Client: The target is a YjgF-like protein from leotiomyceta: MSGKKVPVLTQDAPVPMPILSQGIVYKGVVYVSGSLGIIPSTGKFVDGTVADRTDQIFRSISAILKTAGSSLNSLIKVNIFLTNMSEFSTMNEAYAKNMPSGVMPVRTCVAVKGLPFGSDVEIECMAALE

The starting antibody Fv, numbered sequentially along each chain, is: VH: QVQLQESGPGLVAPSQSLSITCTVSGFSLISFPVNWVRQPPGKGLEWLGMIWEGGITSYNSALKSRLSISKDNSKSQVFLKMNSLHTDDTARYYCARQGLYSMDYWGQGTTLTVSS VL: DIVLTQSPASLSASVGETVTITCRASGNIYKGLAWYQQKQGKSPQLLVYYASNLEDGVPSRFSGSGSGTQYSLKINSLQPEDFGSYYCQHYYYLPLTFGGGTKLEIK

Here is the predicted structure of the unmutated complex.
């Protein structure tokens, strides 16, 4: 496998901040930056609950993975950051809905003091190339 | 209410250093980056640099050797330091919050005059 | 560095007219462009972000458009409070840069 990292960019996910990439392909793995529940076409957070923002995050992750030659079916690890652990079960409802059939990825979920732009949820992940 | 307010020395001699403090309220520096922008009299806006929410800084390449941006999250303050001042550094200095895709809130600015 | 070229540098217009200000980027900035209004002696204020989204409280007579390297701000039916300076600014690359500005004056 190539020893070069390859950036991933799609207009079907939010435009990245200038100091990061949406994703990086390296040695058969896609590394996806922490994603926020932002609608790509408007740049605004999805209204509603943490579940609605989680659904949008997985739409964005799916678009990034697809552009890289992967999918949600090939998730290896998912890291979830919440600003309030009381939102865990609501987030988890949306998380479960977005998971593949078959082998589930490994997961960590923790609470943090704050997230970029006042978001209540951020999700990063890694996936295998297909 | 999101607010930013700059406080600085007003008048400084050439070759000296500038220190300006941006005091913020209504948002957390843990969650939002802050930009520094200046405007010389009668001229346009010039981006100086920013401090990202995690503490990483980015600078205007032409000024990088003279600039330092830092912050204190617990005091809600962002600091701009500029060394080796020239008369060309005379300007109004603004701090501005970085929102999604824009500088959404600005301070009223503080004027720096560099004169002997 | 991305250079933003605003046109025109100055513009005279009457109340009730429609005006368009353009901003050309030296490279693709993927709609990462904002417009600011600055009235005499005041701080800049955000009008438009992500090329076409109006900031809350901005009158609907303002509209932004564009993609790639070509962007514009249109002001329909000018009001007395719309006169001042306008700046575009890009977000996608570092360093962040501003256009040179457009001064909009009453005719």
């Amino acid at each position: 496998m190539s020893g070069k990292k390859v950036p991933v960019l799609t207009q079907d996910a939010p435009v990245p901040m200038p100091i990061l990439s949406q994703g990086i392909v390296y040695k058969g793995v896609v590394y996806v930056s922490g994603s926020l529940g932002i609608i790509p076409s408007t740049g605004k957070f999805v209204d509603g609950t943490v579940a609605d923002r989680t659904d949008q995050i997985f739409r964005s992750i799916s678009a990034i993975l697809k552009t890289a030659g992967s999918s949600l079916n090939s998730l290896i690890k998912v890291n979830i950051f919440l600003t309030n652990m009381s939102e865990f079960s609501t987030m988890n409802e949306a998380y479960a809905k977005n998971m593949p059939s078959g082998v589930m990825p490994v997961r960590t979920c923790v609470a943090v003091k704050g997230l970029p732009f006042g978001s209540d949820v951020e999700i990063e992940c890694m996936a295998a190339l297909e | 209410q999101v607010q930013l307010q700059e406080s600085g020395p007003g008048l400084v001699a050439p070759s000296q250093s500038l220190s300006i403090t941006c005091t913020v309220s209504g948002f957390s520096l843990i969650s939002f980056p802050v930009n520094w922008v200046r405007q010389p009299p009668g001229k346009g806006l010039e981006w100086l640099g920013m401090i990202w929410e995690g503490g990483i800084t980015s600078y205007n390449s032409a000024l990088k050797s003279r600039l330092s941006i830092s912050k204190d999250n617990s005091k809600s303050q962002v600091f701009l330091k500029m060394n080796s001042l020239h008369t060309d550094d005379t300007a109004r200095y603004y701090c501005a919050r970085q929102g999604l895709y824009s500088m959404d809130y600005w301070g009223q600015g503080t004027t720096l005059t560099v004169s002997s | 560095d991305i250079v933003l070229t605003q046109s025109p540098a100055s513009l005279s217009a009457s109340v009730g007219e429609t005006v368009t200000i353009t901003c050309r980027a030296s490279g693709n900035i993927y709609k990462g462009l904002a417009w600011y209004q600055q009235k005499q002696g005041k701080s800049p204020q955000l009008l438009v972000y992500y090329a076409s989204n109006l900031e809350d409280g901005v009158p609907s007579r303002f509209s932004g458009s564009g993609s790639g390297t070509q962007y514009s701000l249109k002001i329909n039916s000018l009001q007395p409070e719309d006169f001042g300076s306008y700046y575009c600014q890009h977000y996608y690359y570092l360093p962040l840069t501003f256009g040179g500005g457009t001064k909009l004056e009453i005719k």

Consultant: All the structures and binding effects we discuss are computed, not measured.

Client: VH Tyr101 contacts target Val15 and Gly43, and VL Leu94 contacts target Pro18. Is VH Tyr101Phe/VL Leu94Gln expected to keep, gain or lose binding?

Consultant: It is expected to lose binding, so the start remains the working design. Both residues keep their partners, and the glutamine adds target Ile19, so the contacts leave the loss unexplained.

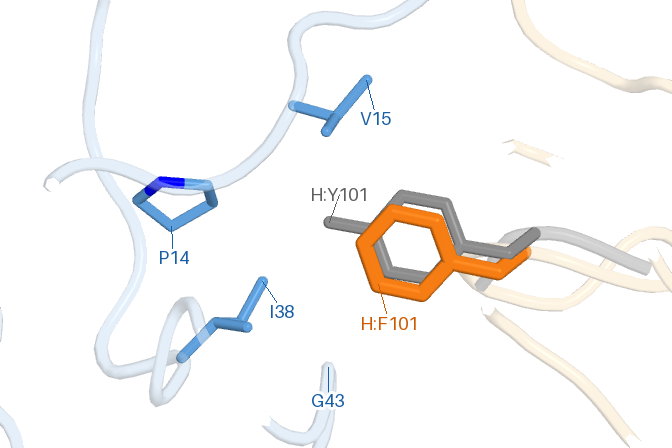
VH Tyr101Phe near target Val15 and Gly43, with the old side chain gray, the new one orange and target residues blue. Only one of the repeated predictions is pictured each time, with dashes for its possible hydrogen bonds; a bond that most other predictions lack is treated as absent in the text.

Client: VH Ser58 grazes target Ile19, and VH Gly99 grazes target Phe117. Is VH Ser58Asp/Gly99Phe a poorer binder than the working design?

Consultant: No, it is predicted to bind better, and both edits carry forward. The aspartate stays peripheral, while the phenylalanine settles against target Phe45 and Phe117, and VH Pro33 also meets the latter. Burying aromatic surface probably helps, though neither edit is tested alone.

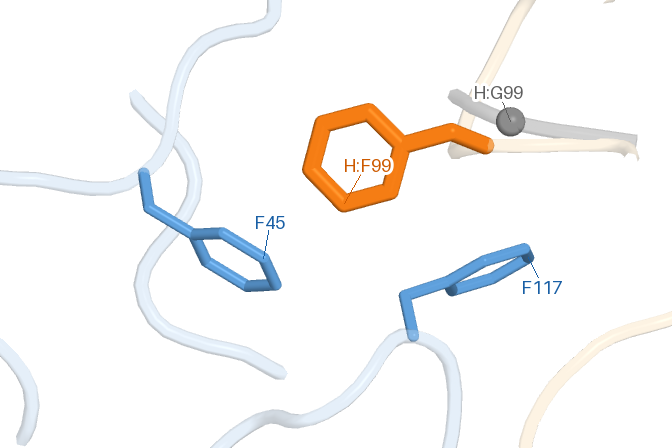
VH Gly99Phe beside target Phe45 and Phe117.

Client: VH Pro33 rests on target Phe117. VH Tyr101 contacts target Val15 and Gly43, now hydrogen-bonding to the valine's backbone. Briefly: VH Pro33Gln/Tyr101Glu and binding?

Consultant: Predicted binding is greatly impaired, so the working design stands. No reliable pose emerges, but flexible polar side chains may be poor substitutes for rings against these nonpolar residues.

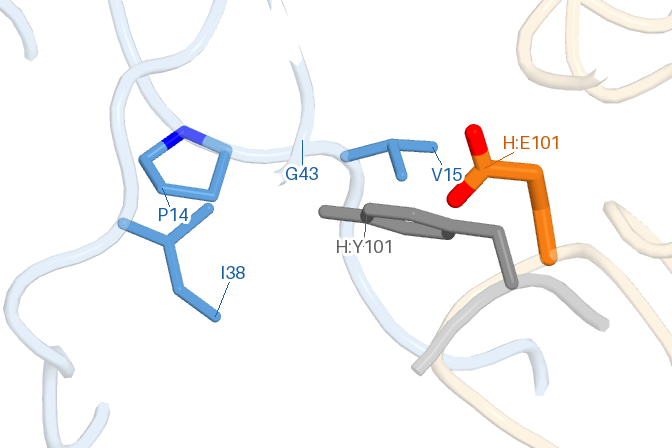
VH Tyr101Glu near target Val15, Ile38 and Gly43.

Client: VL Tyr30 brushes target Leu9, Gln11 and Val15. Is VL Tyr30Glu a gain or a loss?

Consultant: A wash in the predictions, and it is not adopted. The glutamate hydrogen-bonds to target Gln11, perhaps only repaying the cost of displacing water.

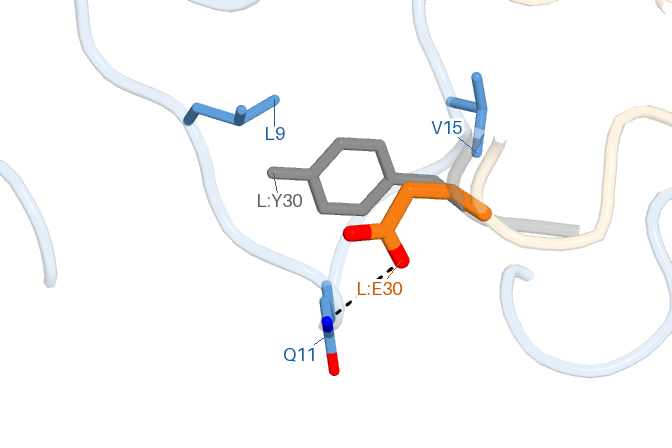
VL Tyr30Glu beside target Leu9, Gln11 and Val15.

Client: VH Phe99 lies against target Phe45 and Phe117, and VH Tyr101 against target Val15 and Gly43. Is binding preserved in VH Phe99Leu/Tyr101Trp?

Consultant: No, modelled binding is sharply reduced, and both edits are dropped. The antibody cannot be placed with confidence. Leucine may fill the aromatic patch less well, or tryptophan may fail to reproduce the tyrosine's fit and backbone bond.

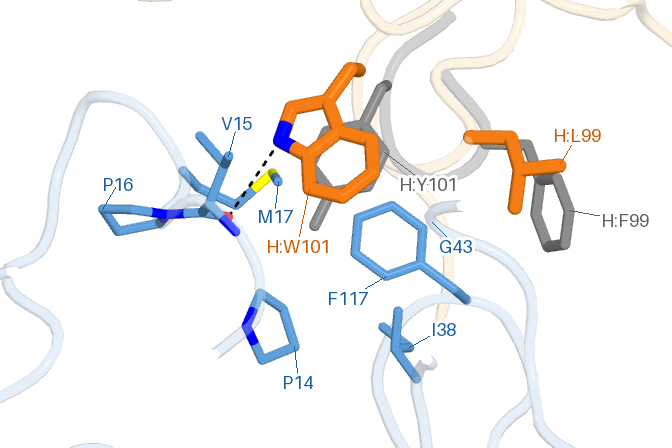
VH Phe99Leu/Tyr101Trp near target Val15, Gly43 and Phe117.

Client: VL Gly32 has no stable contact, and VL Tyr93 skims target Pro18. Should VL Gly32Ala/Tyr93Ala keep, gain or lose binding?

Consultant: It is predicted to gain, and becomes the working design. The alanines only brush target Val15 and Pro18, respectively. That explains little, though the edits might favor a suitable loop shape.

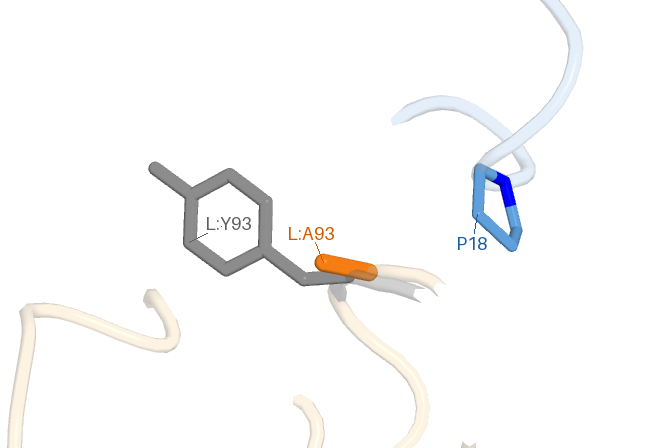
VL Tyr93Ala beside target Pro18.

Client: VL Leu94 sits against target Pro18. Is VL Leu94Ile a poorer binder?

Consultant: No, it is computed to be equivalent, and leucine stays. Isoleucine covers the same proline, as suits a similar hydrophobic side chain, although VL Asn53 loses contact with target Lys44.

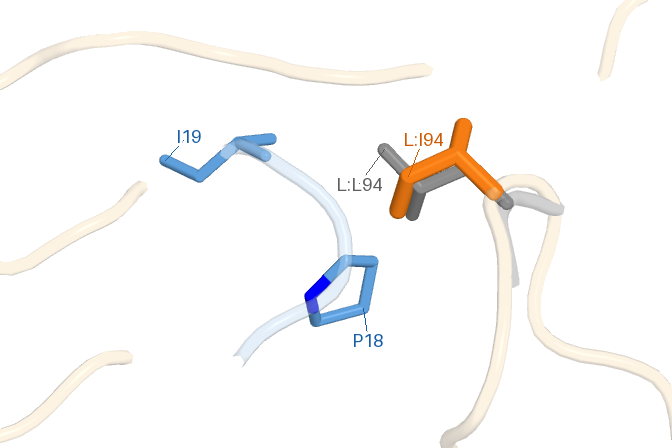
VL Leu94Ile beside target Pro18 and Ile19.

Client: VL Tyr49, in the framework, leans on target Lys44. What does VL Tyr49Asp do to binding?

Consultant: It severely impairs predicted binding, so tyrosine stays. Despite its complementary charge, aspartate finds no lasting partner, and contacts elsewhere with target Gly43, Lys44 and Gly118 disappear. It is probably too short to replace a ring lying along the lysine.

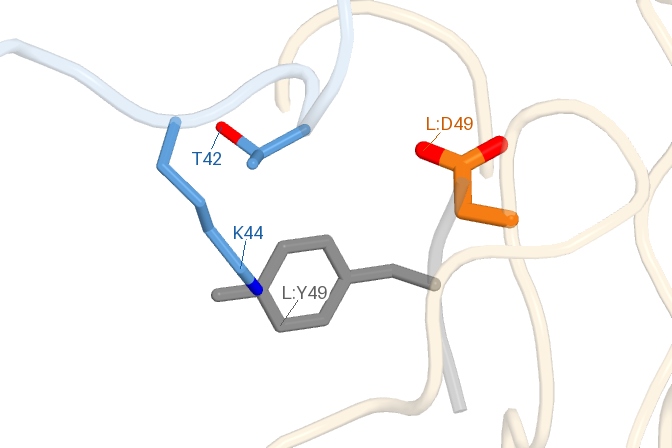
VL Tyr49Asp near target Thr42 and Lys44.

Client: VH Phe32 contacts target Phe117 and Gly118. Would you call VH Phe32His a gain or a loss?

Consultant: A large predicted loss, so it is set aside. Histidine keeps only target Phe117, VH Ile30 leaves target Lys113, and VH Ser31 loses its bond to the target Leu115 backbone. The smaller, more polar ring seems to unsettle CDR-H1.

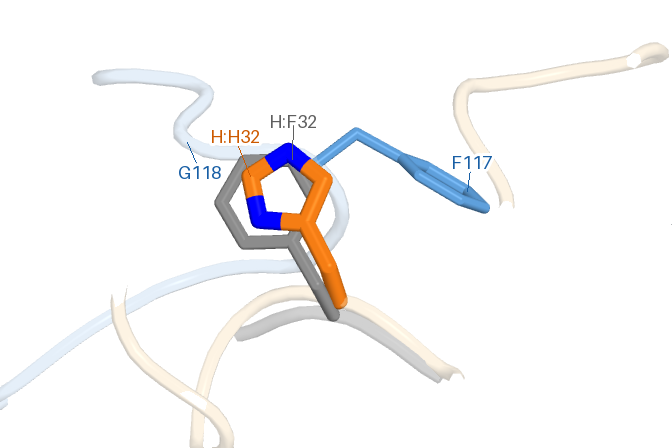
VH Phe32His beside target Phe117 and Gly118.

Client: VH Leu100 nestles among target Ile38, Phe45 and Phe117, while VH Tyr101 engages target Val15, Met17 and Gly43. Does binding survive VH Leu100Ala/Tyr101Arg?

Consultant: It is expected to fall steeply, and neither edit is kept. Without a dependable pose, I can only infer that shrinking the leucine and adding a charge suits this hydrophobic surface poorly.

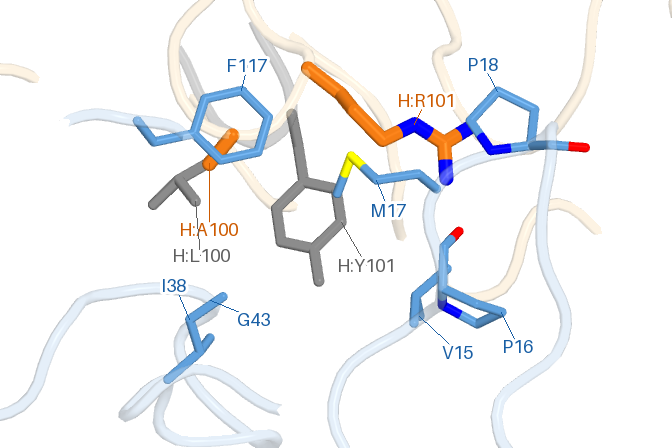
VH Leu100Ala/Tyr101Arg overlaid on the working design's pose, near target Val15, Met17, Ile38 and Phe117.

Client: VH Asp58 grazes target Ile19, and VL Tyr30 now rests on target Leu9 and Gln11. Does VH Asp58Gly/VL Tyr30Arg bind less well?

Consultant: No, it is modelled as a better binder, and both edits carry forward. The glycine makes no stable contact, the arginine keeps target Leu9, and VH Ile56 now reaches target Ile19. That hydrophobic contact or the more positive charge may help, but the edits' shares cannot be separated.

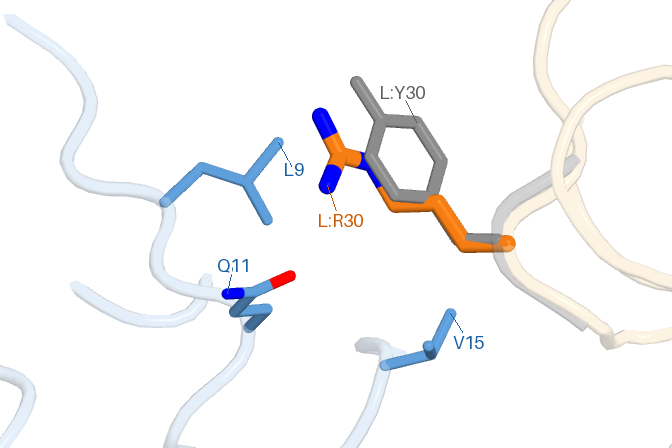
VL Tyr30Arg near target Leu9, Gln11 and Val15.

Client: VL Tyr50 covers target Val15 and Ser41 through Gly43, hydrogen-bonding to the target Pro40 backbone. VL Asn53 bonds to the target Thr42 backbone and touches target Lys44. Briefly: VL Tyr50Asn/Asn53Thr?

Consultant: Predicted binding is much weaker, so the working design stands. Both backbone bonds persist, and VL Asp56 even gains a salt bridge to target Lys44. However, VL position 50 loses most of its packing, and contacts elsewhere with target Met17, Pro18 and Ile19 lapse. Polar contacts apparently cannot make up for that.

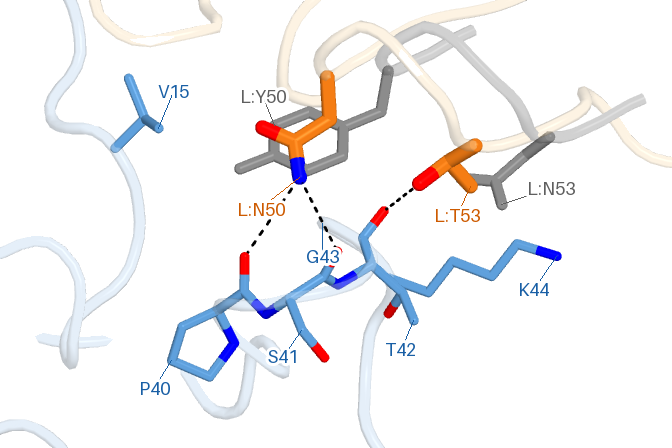
VL Tyr50Asn/Asn53Thr beside target Val15 and Pro40 through Lys44.

Client: VH Ile56 touches target Ile19, and VL Tyr49 touches target Lys44. Is VH Ile56Tyr/VL Tyr49Asp a gain or a loss?

Consultant: A heavy computed loss, and both edits are discarded. The new tyrosine keeps target Ile19, but the aspartate again lacks a partner, and CDR-H3 loses some packing. The aspartate's earlier result alone makes it the likelier cause.

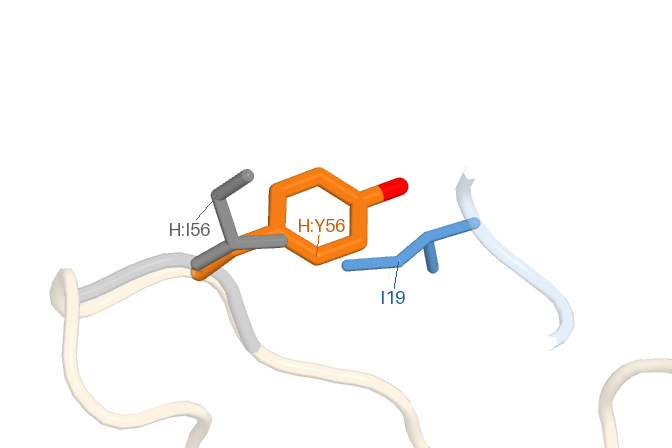
VH Ile56Tyr beside target Ile19.

Client: VL Tyr91 lies on target Met17 and Pro18. Is binding preserved in VL Tyr91Ser?

Consultant: Preserved and improved, the predictions say, so serine joins the working design. It only skims target Pro18, and VH Tyr101 loses target Gly43. The contacts do not explain the gain, though relief of crowding is possible.

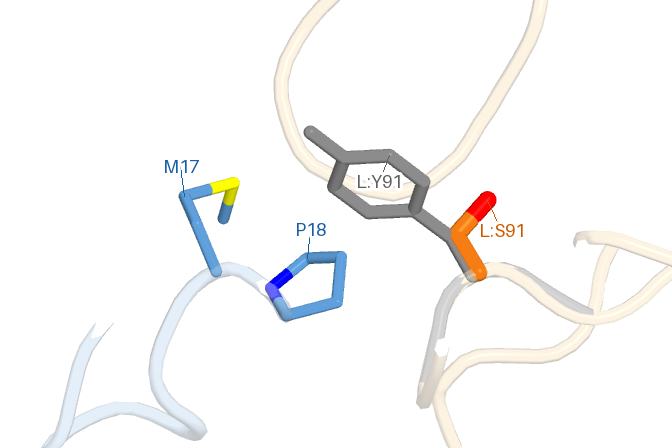
VL Tyr91Ser beside target Met17 and Pro18.

Client: VH Phe99 meets target Phe45 and Phe117, and VL Asn53 engages target Thr42 and Lys44. Should VH Phe99Gly/VL Asn53Thr keep, gain or lose binding?

Consultant: It is expected to lose binding and is not adopted. Threonine preserves the asparagine's contacts, whereas glycine gives up target Phe45 and scarcely reaches Phe117, so the missing ring is the probable cause.

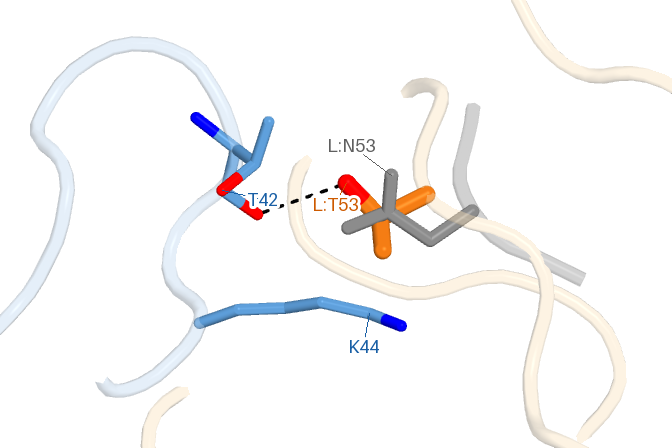
VL Asn53Thr beside target Thr42 and Lys44.

Client: VH Ser31 hydrogen-bonds to the backbones of target Leu115 and Phe117. Is VH Ser31Glu a poorer binder?

Consultant: No, it is predicted to be equivalent, and serine stays. Glutamate keeps both bonds and adds contact with target Gly114. The bond to target Phe117 joins two backbones, which may explain the tolerance.

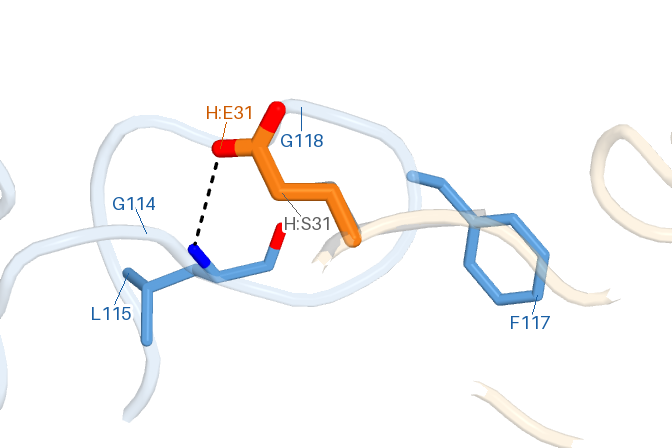
VH Ser31Glu near target Gly114, Leu115 and Phe117.

Client: Which design is best overall?

Consultant: The one carrying VH Ser58Gly/Gly99Phe and VL Tyr30Arg/Gly32Ala/Tyr91Ser/Tyr93Ala. It has a confidently modelled interface and is predicted to bind far better than the start: VH: QVQLQESGPGLVAPSQSLSITCTVSGFSLISFPVNWVRQPPGKGLEWLGMIWEGGITGYNSALKSRLSISKDNSKSQVFLKMNSLHTDDTARYYCARQFLYSMDYWGQGTTLTVSS VL: DIVLTQSPASLSASVGETVTITCRASGNIRKALAWYQQKQGKSPQLLVYYASNLEDGVPSRFSGSGSGTQYSLKINSLQPEDFGSYYCQHSYALPLTFGGGTKLEIK

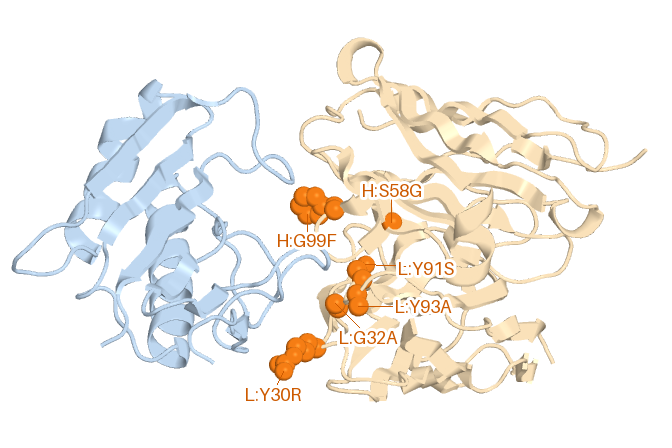
The final complex, with the target pale blue, the binder pale orange and side chains that differ from the start as orange spheres.

Client: What does this target want from a binder?

Consultant: The predictions favor hydrophobic packing against its loops, supported by hydrogen bonds to their backbone. Around target Phe117, that means aromatic rings at VH 32 and 99 and leucine at VH 100, the latter two also covering target Phe45. VH Trp52 and Ile56 meet the target's Met17 to Ile19 stretch, and either leucine or isoleucine serves at VL 94.

They also favor tyrosines at VL 49 against target Lys44, at VL 50 along the target's Pro40 loop, and at VH 101 against target Val15, although the last two are only ever replaced alongside other edits. VH Ser31 and VL Asn53 add bonds to the target backbone, and small side chains suit VL 91 and possibly VL 93.

The predictions argue against trading the central nonpolar and aromatic side chains for smaller or charged ones, even where a new hydrogen bond or salt bridge looks available.